Interviewer: The target is an EVE domain-containing protein from Chloroflexota: MNNLKNFWLVSQNSNEYEKYKSTNFLVCGWPQRFRKRVQRMEVGDNIILYNYILRKFIGTITIMSNYYIKNEPYIELNDSELNPYNYYIKTKPDVVLTDKDAIPADDIAPRLEYLKKWSPERWPLAFFDSLHLLPQQDYRLLESIINSKS

The starting minibinder is: SEKEAKKTLREFEKVKEDAIEFAEEVDEVGLSSEEIKNLLKNLINAIESAIDKFDNLIKISKSKKRKKIFKQRKIDLEAMLKVAKKVYKKQ

In silico complex, binder last:
Amino acid sequence: MNNLKNFWLVSQNSNEYEKYKSTNFLVCGWPQRFRKRVQRMEVGDNIILYNYILRKFIGTITIMSNYYIKNEPYIELNDSELNPYNYYIKTKPDVVLTDKDAIPADDIAPRLEYLKKWSPERWPLAFFDSLHLLPQQDYRLLESIINSKS
Amino acid sequence: SEKEAKKTLREFEKVKEDAIEFAEEVDEVGLSSEEIKNLLKNLINAIESAIDKFDNLIKISKSKKRKKIFKQRKIDLEAMLKVAKKVYKKQ
């Protein structure tokens, strides 16, 4: 079967993770500057969830909808709390590891094609931004490692 | 004010963009060690400036919900600052 889907890394701090977790990992959002990337997302695309504070890979997620703008009935965030997100997708968690079992990134980063051009001391800066398009081989490597811990 | 709070929250996102633009510039162009340190110093200063702005918002905010949001953004910026400073020291 020919699989022409995209693979993503979603990088979050602990607060963003807790908000995502509060939706049971069903709704994820991004601010306006991510419009072009979010518009490229398709149902069935895969996500690696990453915590850039802990520098750990958390799990695997499947995209379940095309993007939509806030004011959709699927938005669980309260606008009165100064919500910065404009674009949302529905997702389904495949594997979500506990903080204890989450995969430390330091030993894995040198094996990622995505980080190949980054120096060993600078790669943590690469994942400060929230949304990245991953090479398929990087997704498959991380998926394999995450599945082995579940 | 609400306008100042929204502006400051957008500045939080700007720091993330600056970090990526910095990293892409450094790895693409053959910069000297001094030039890399100067760019990192600018990123560190931007993060520190954003932290100061969230400190002010926490002080003047009467809303517990807004204070919680601002405190969390400050914690995130402090974590980013630690990473940026560690990278700076290794240059």

Designer: Every structure and outcome here is a computational prediction, untested by experiment.

Interviewer: Does p.Ile36Val/p.Phe70Met in the binder favour binding or disfavour it?

Designer: Disfavours it, the prediction says. Position 36, in helix 2, only grazes the target's Arg122 either way. In helix 3, Phe70 rests against the target's Leu82, whereas methionine finds no steady partner. The pose shifts, and binder Glu17 loses its salt bridge to target Arg33.

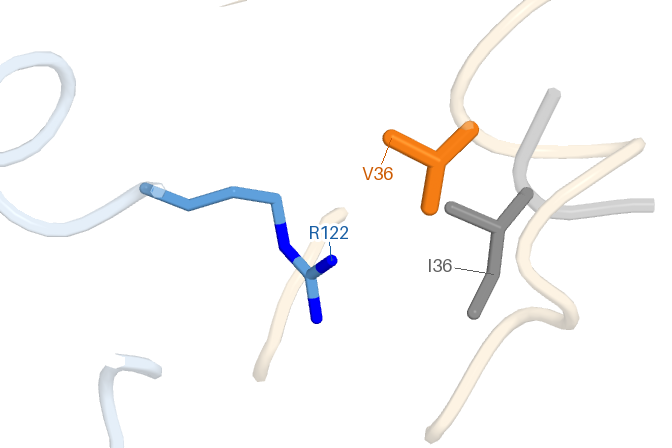
The p.Ile36Val change near target Arg122, with the old side chain gray, the new one orange and target residues blue. The close-ups each come from a single predicted structure, whose polar contacts are dashed; some don't hold up in repeat predictions, and the text doesn't count them.

Interviewer: Is binding preserved in the p.Val26Gln/p.Gln72Ser variant?

Designer: No, predicted binding is reduced. Gln26, in helix 1, adds a hydrogen bond to the target's Arg122, but the shorter Ser72, in helix 3, hardly reaches target Asn15, where glutamine packs. Binder Lys16 also loses its hydrogen bond to target Ser130.

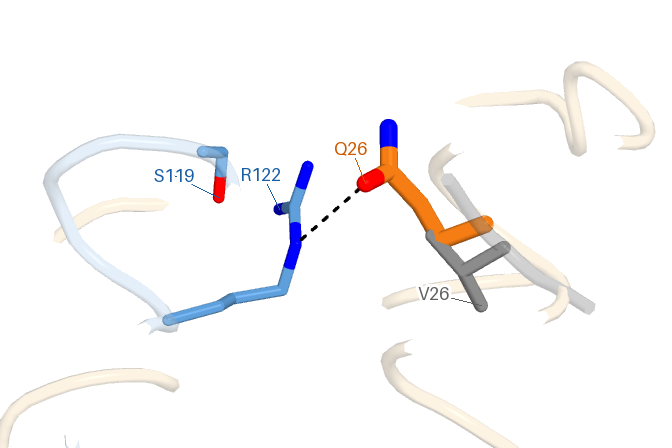
The p.Val26Gln change with target Ser119 and Arg122.

Interviewer: Briefly: p.Lys6Met/p.Leu9Tyr/p.Val83Tyr and binding?

Designer: Impairs it, as modelled. Met6 still meets the target's Leu82, but Tyr9 trades that residue for Pro84. Tyr83 leaves the target's Phe128, packing on Pro124 and Leu125 and hydrogen-bonding to the Glu121 backbone. These contacts don't single out a cause.

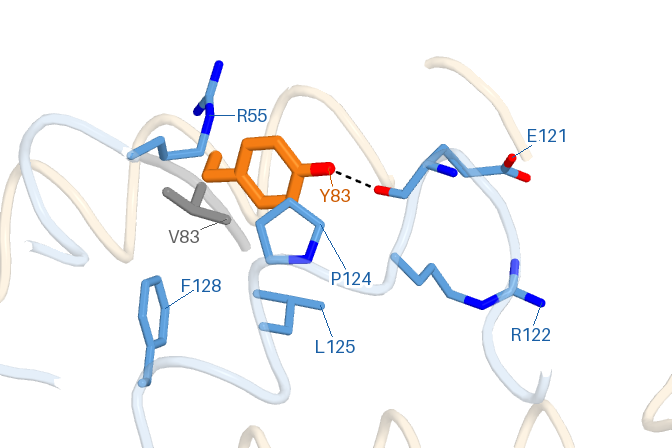
The p.Val83Tyr change with target Glu121, Pro124, Leu125 and Phe128.

Interviewer: In which direction does p.Glu17Asp/p.Leu43Lys/p.Val87Ile push binding?

Designer: Steeply downward in the prediction, with no reliable pose. In the incumbent, Glu17 pairs with the target's Arg33, and Val87 lies against its Glu121, Arg122 and Leu125. Leu43 has no steady target contact, so a charge there might instead disturb the binder's fold.

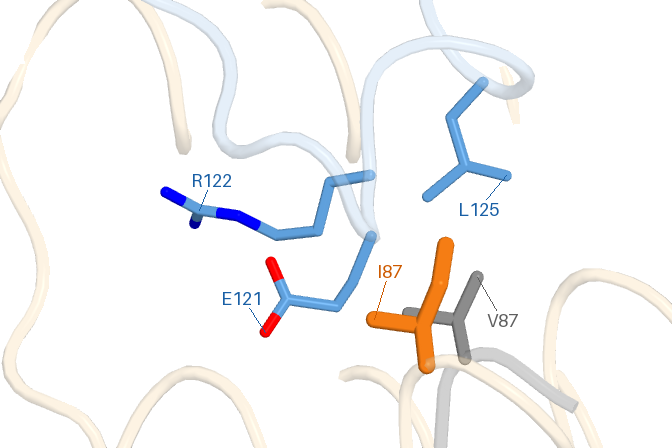
The p.Val87Ile change with target Glu121, Arg122 and Leu125.

Interviewer: Which direction does binding move with p.Lys16Tyr/p.Ala23Glu/p.Met80Tyr?

Designer: Far downward, as computed, and the placement is uncertain. The incumbent's Lys16 forms a salt bridge with the target's Glu16, which tyrosine cannot do. Ala23 sits against the target's Trp118, and Met80 against its Tyr52 and Phe128, where larger side chains may not fit.

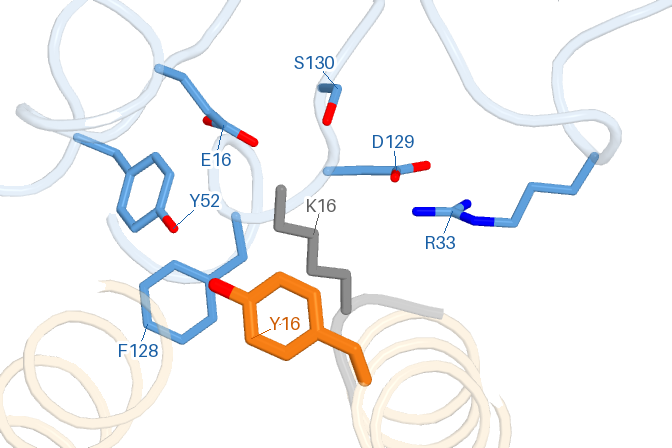
The p.Lys16Tyr change with target Glu16, Phe128 and Ser130, the variant laid onto the earlier pose.

Interviewer: Does p.Glu13Asn/p.Ala19Arg/p.Asp27Phe favour binding or disfavour it?

Designer: Strongly disfavours it in the model, leaving no trustworthy pose. Glu13 and Asp27 pair with the target's Arg33 and Arg122 respectively, and both lose their charge. Arginine also brings bulk and charge where Ala19 meets target Phe128. Any of these could be responsible.

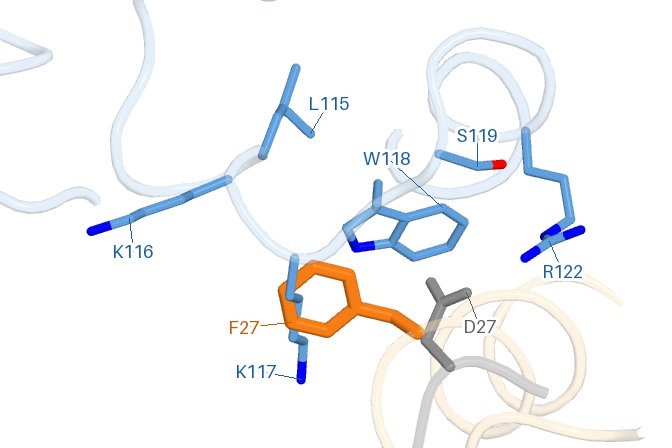
The p.Asp27Phe change with target Trp118 and Arg122, the variant laid onto the earlier pose.

Interviewer: Is binding preserved with p.Gln72Leu/p.Val83Ile/p.Val87Arg?

Designer: No, predicted binding falls sharply, and no pose is convincing. Leucine removes the polar amide beside the target's Asn15, isoleucine adds bulk at its Phe128, and arginine may be repelled by its Arg122.

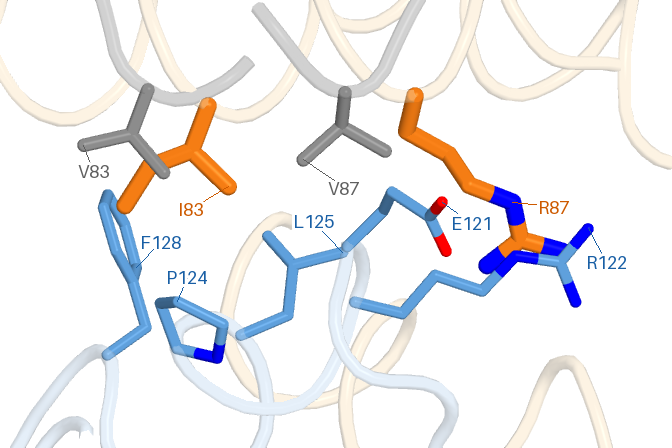
The p.Val83Ile/p.Val87Arg changes with target Glu121, Arg122, Leu125 and Phe128.

Interviewer: Briefly: p.Phe12Asn/p.Asp27Glu and binding?

Designer: Severely impairs it, by prediction, with the pose unresolved. Phe12 only brushes the target's Asn13 and Tyr52, but may support the binder's core. Glu27 keeps aspartate's charge, though its extra length might not suit target Trp118 and Arg122.

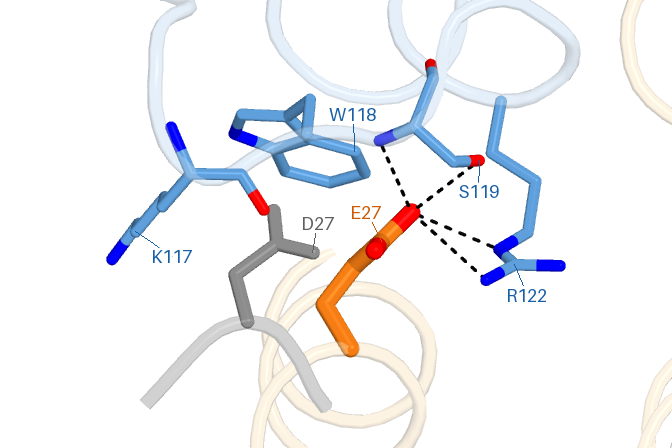
The p.Asp27Glu change with target Trp118 and Arg122.

Interviewer: In which direction does p.Asp76Glu/p.Val83Leu/p.Val87Ile push binding?

Designer: Well downward, the model suggests, without a dependable pose. Asp76 hydrogen-bonds to the target's Asn13, while the valines pack against its Phe128 and Leu125. All the replacements are longer, so helix 3 may be crowded despite the conserved chemistry.

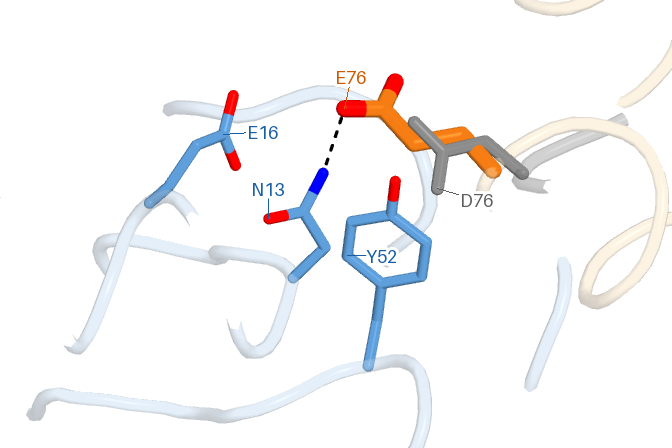
The p.Asp76Glu change with target Asn13, Glu16 and Tyr52.

Interviewer: Which direction does binding move with p.Glu17Asp/p.Asp76Leu?

Designer: Sharply downward in the prediction, and the docking is uncertain. Asp17 may fall short of the target's Arg33, and leucine's side chain cannot hydrogen-bond to its Asn13.

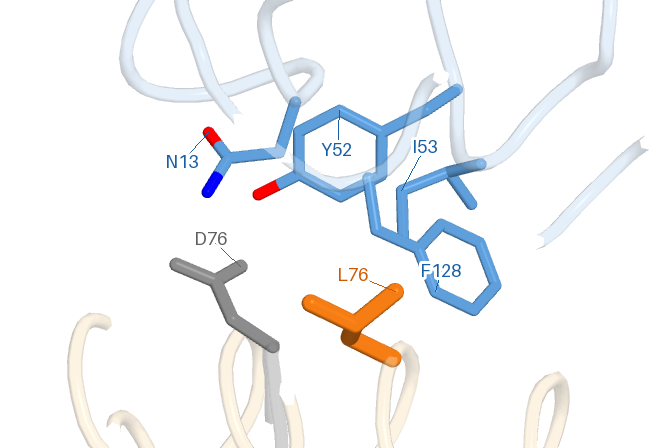
The p.Asp76Leu change with target Asn13, Tyr52, Ile53 and Phe128.

Interviewer: Does p.Glu17Tyr/p.Ile69Val favour binding or disfavour it?

Designer: Disfavours it, as modelled, with no clear pose. Ile69 hardly meets the target's Glu81, whereas tyrosine gives up Glu17's charge pairing with target Arg33. Position 17 seems to prefer glutamate, though it never changes alone.

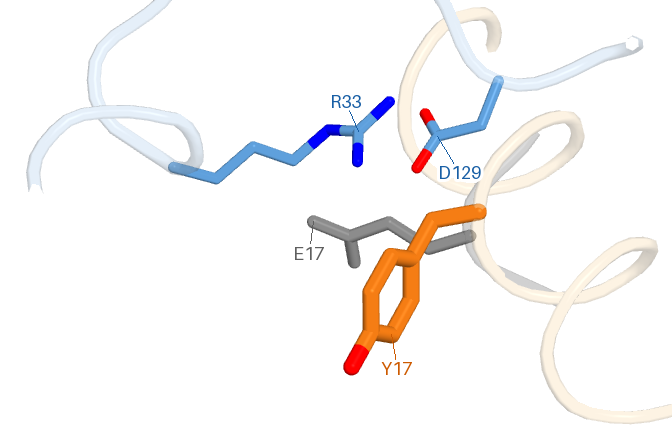
The p.Glu17Tyr change with target Arg33 and Asp129.

Interviewer: Is binding preserved in the p.Glu13Asp/p.Ala79Leu variant?

Designer: No, it's predicted to drop. Asp13 only skims the target's Arg33, losing glutamate's salt bridge, probably for lack of reach. Leu79 packs on target Ile53, as alanine does, and binder Lys6 slips off target Leu82.

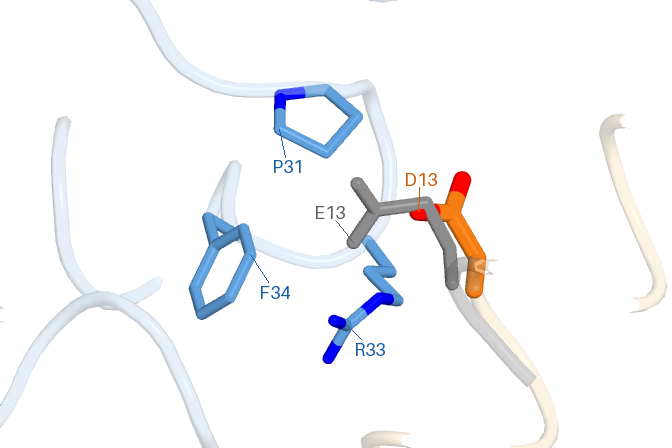
The p.Glu13Asp change with target Pro31, Arg33 and Phe34.

Interviewer: Briefly: p.Arg73Lys/p.Val87Ile/p.Gln91Trp and binding?

Designer: Improves it in the prediction, so this becomes the incumbent. The contacts don't explain why. Lys73 loses arginine's faint touch on the target's Asn15, Ile87 keeps target Glu121 and Arg122 but not Leu125, and the terminal Trp91 loses glutamine's hydrogen bond to Arg122. Evidently Ile87 can be tolerated, so its earlier setbacks may reflect the accompanying changes.

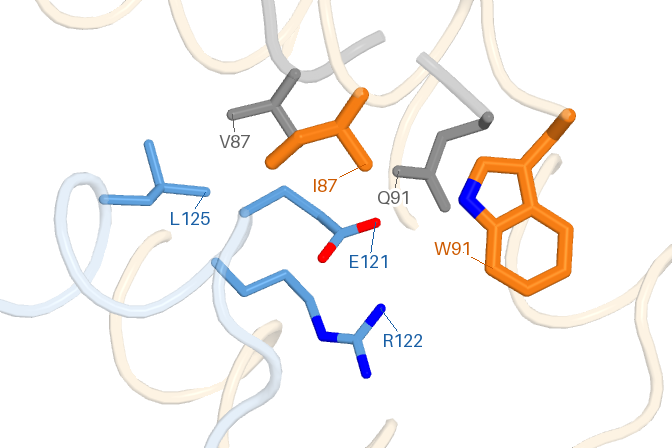
The p.Val87Ile/p.Gln91Trp changes with target Glu121, Arg122 and Leu125.

Interviewer: In which direction does p.Asp76Tyr/p.Met80Tyr push binding?

Designer: Far downward, as computed, with no credible pose. In the new incumbent, Asp76 hydrogen-bonds to the target's Asn13 and Tyr52, and Met80 lies on its Phe128. Aromatic rings may be too bulky here, and every replacement at 76 accompanies a large predicted loss.

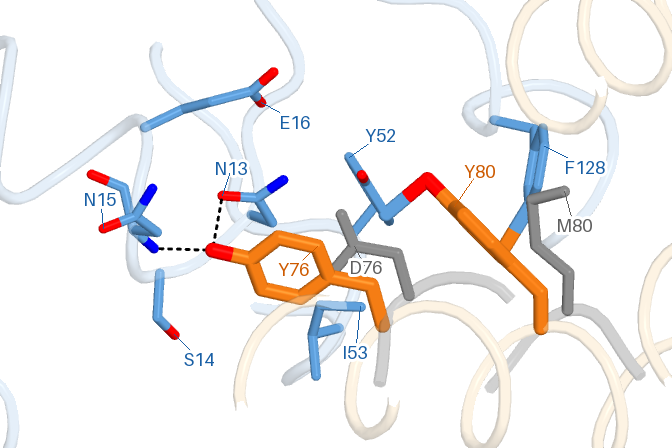
The p.Asp76Tyr/p.Met80Tyr changes with target Asn13, Tyr52 and Phe128.

Interviewer: Which direction does binding move with p.Ala5Glu/p.Ile20Leu/p.Ala23Arg?

Designer: Downward, the model says. Glu5 loses alanine's light touch on the target's Leu82, and Leu20 keeps target Asp129 but loses Ala126. Arg23 reaches the target's Tyr114, Trp118 and Ala126, hydrogen-bonding to Tyr114. However, the pose shifts and binder Val26 leaves target Arg122, perhaps to accommodate the long arginine.

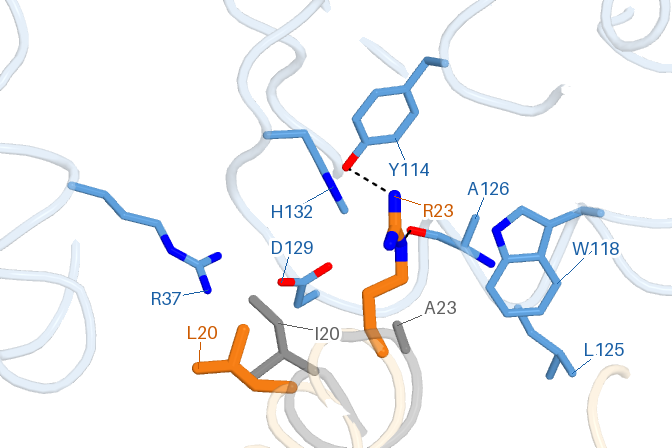
The p.Ile20Leu/p.Ala23Arg changes with target Tyr114, Trp118, Ala126 and Asp129, the old binder laid onto the new pose.

Interviewer: Does p.Glu24Asn/p.Ala79Val favour binding or disfavour it?

Designer: Strongly favours it in the prediction, making this the incumbent. Asn24 hydrogen-bonds to the target's Trp118, which glutamate scarcely touches. Val79 spans target Ile53 and Phe128, where the previous incumbent's alanine meets only Phe128, suggesting a snugger hydrophobic fit. Binder Lys16 and Ile20 also settle onto Phe128, and Gln72 hydrogen-bonds to the target's Asn15 backbone, although some packing on its Leu82 and Trp118 is lost. Neither change can take sole credit.

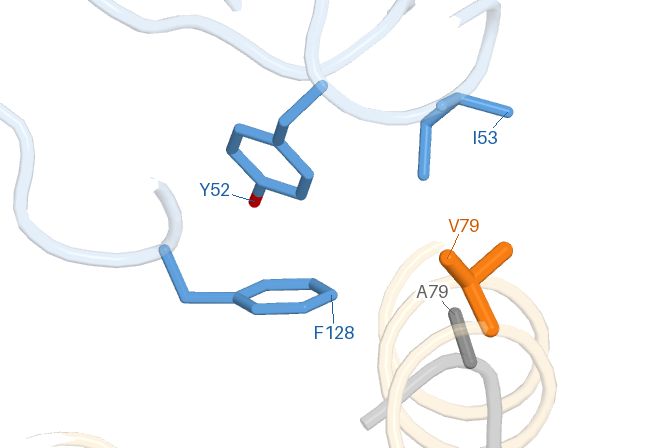
The p.Ala79Val change with target Tyr52, Ile53 and Phe128.

Interviewer: Which design is best overall?

Designer: That variant, which carries p.Glu24Asn/p.Arg73Lys/p.Ala79Val/p.Val87Ile/p.Gln91Trp. It is predicted to bind far better than the start, with a confidently modelled interface.

Its sequence is: SEKEAKKTLREFEKVKEDAIEFANEVDEVGLSSEEIKNLLKNLINAIESAIDKFDNLIKISKSKKRKKIFKQKKIDLEVMLKVAKKIYKKW

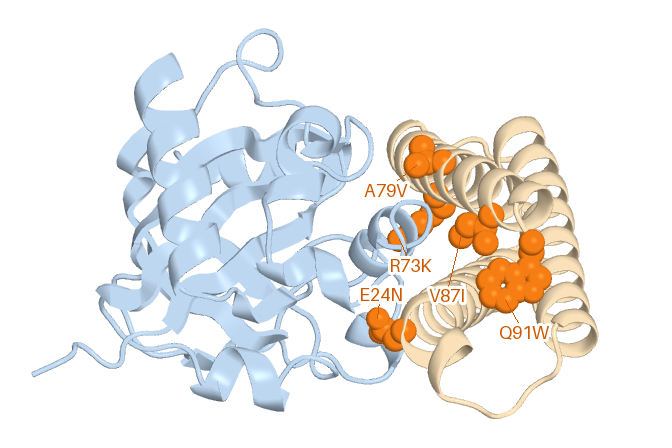
The final complex, target pale blue and binder pale orange, with side chains that differ from the start as orange spheres.

Interviewer: What does this target want from a binder?

Designer: The predictions favour helices 1 and 3 covering the target's Ile53, Leu125 and Phe128 with modestly sized nonpolar side chains: Ala19, Ile20, Ala23, Val79, Met80 and Val83. Around that patch, they favour acids of the right length, with Glu13 for target Arg33 and Asp27 for target Arg122. Glu17 seems worth keeping too, though its salt bridge is absent from the final model. Binder Asn24, Gln72 and Asp76 supply hydrogen bonds to the target's Trp118, Asn15, and Asn13 and Tyr52 respectively.

The predictions discourage bulk or charge at binder positions 19 and 23, larger residues at 80 and 83, and replacing Asp76, even with glutamate. Since the changes always come in groups, each preference remains an inference.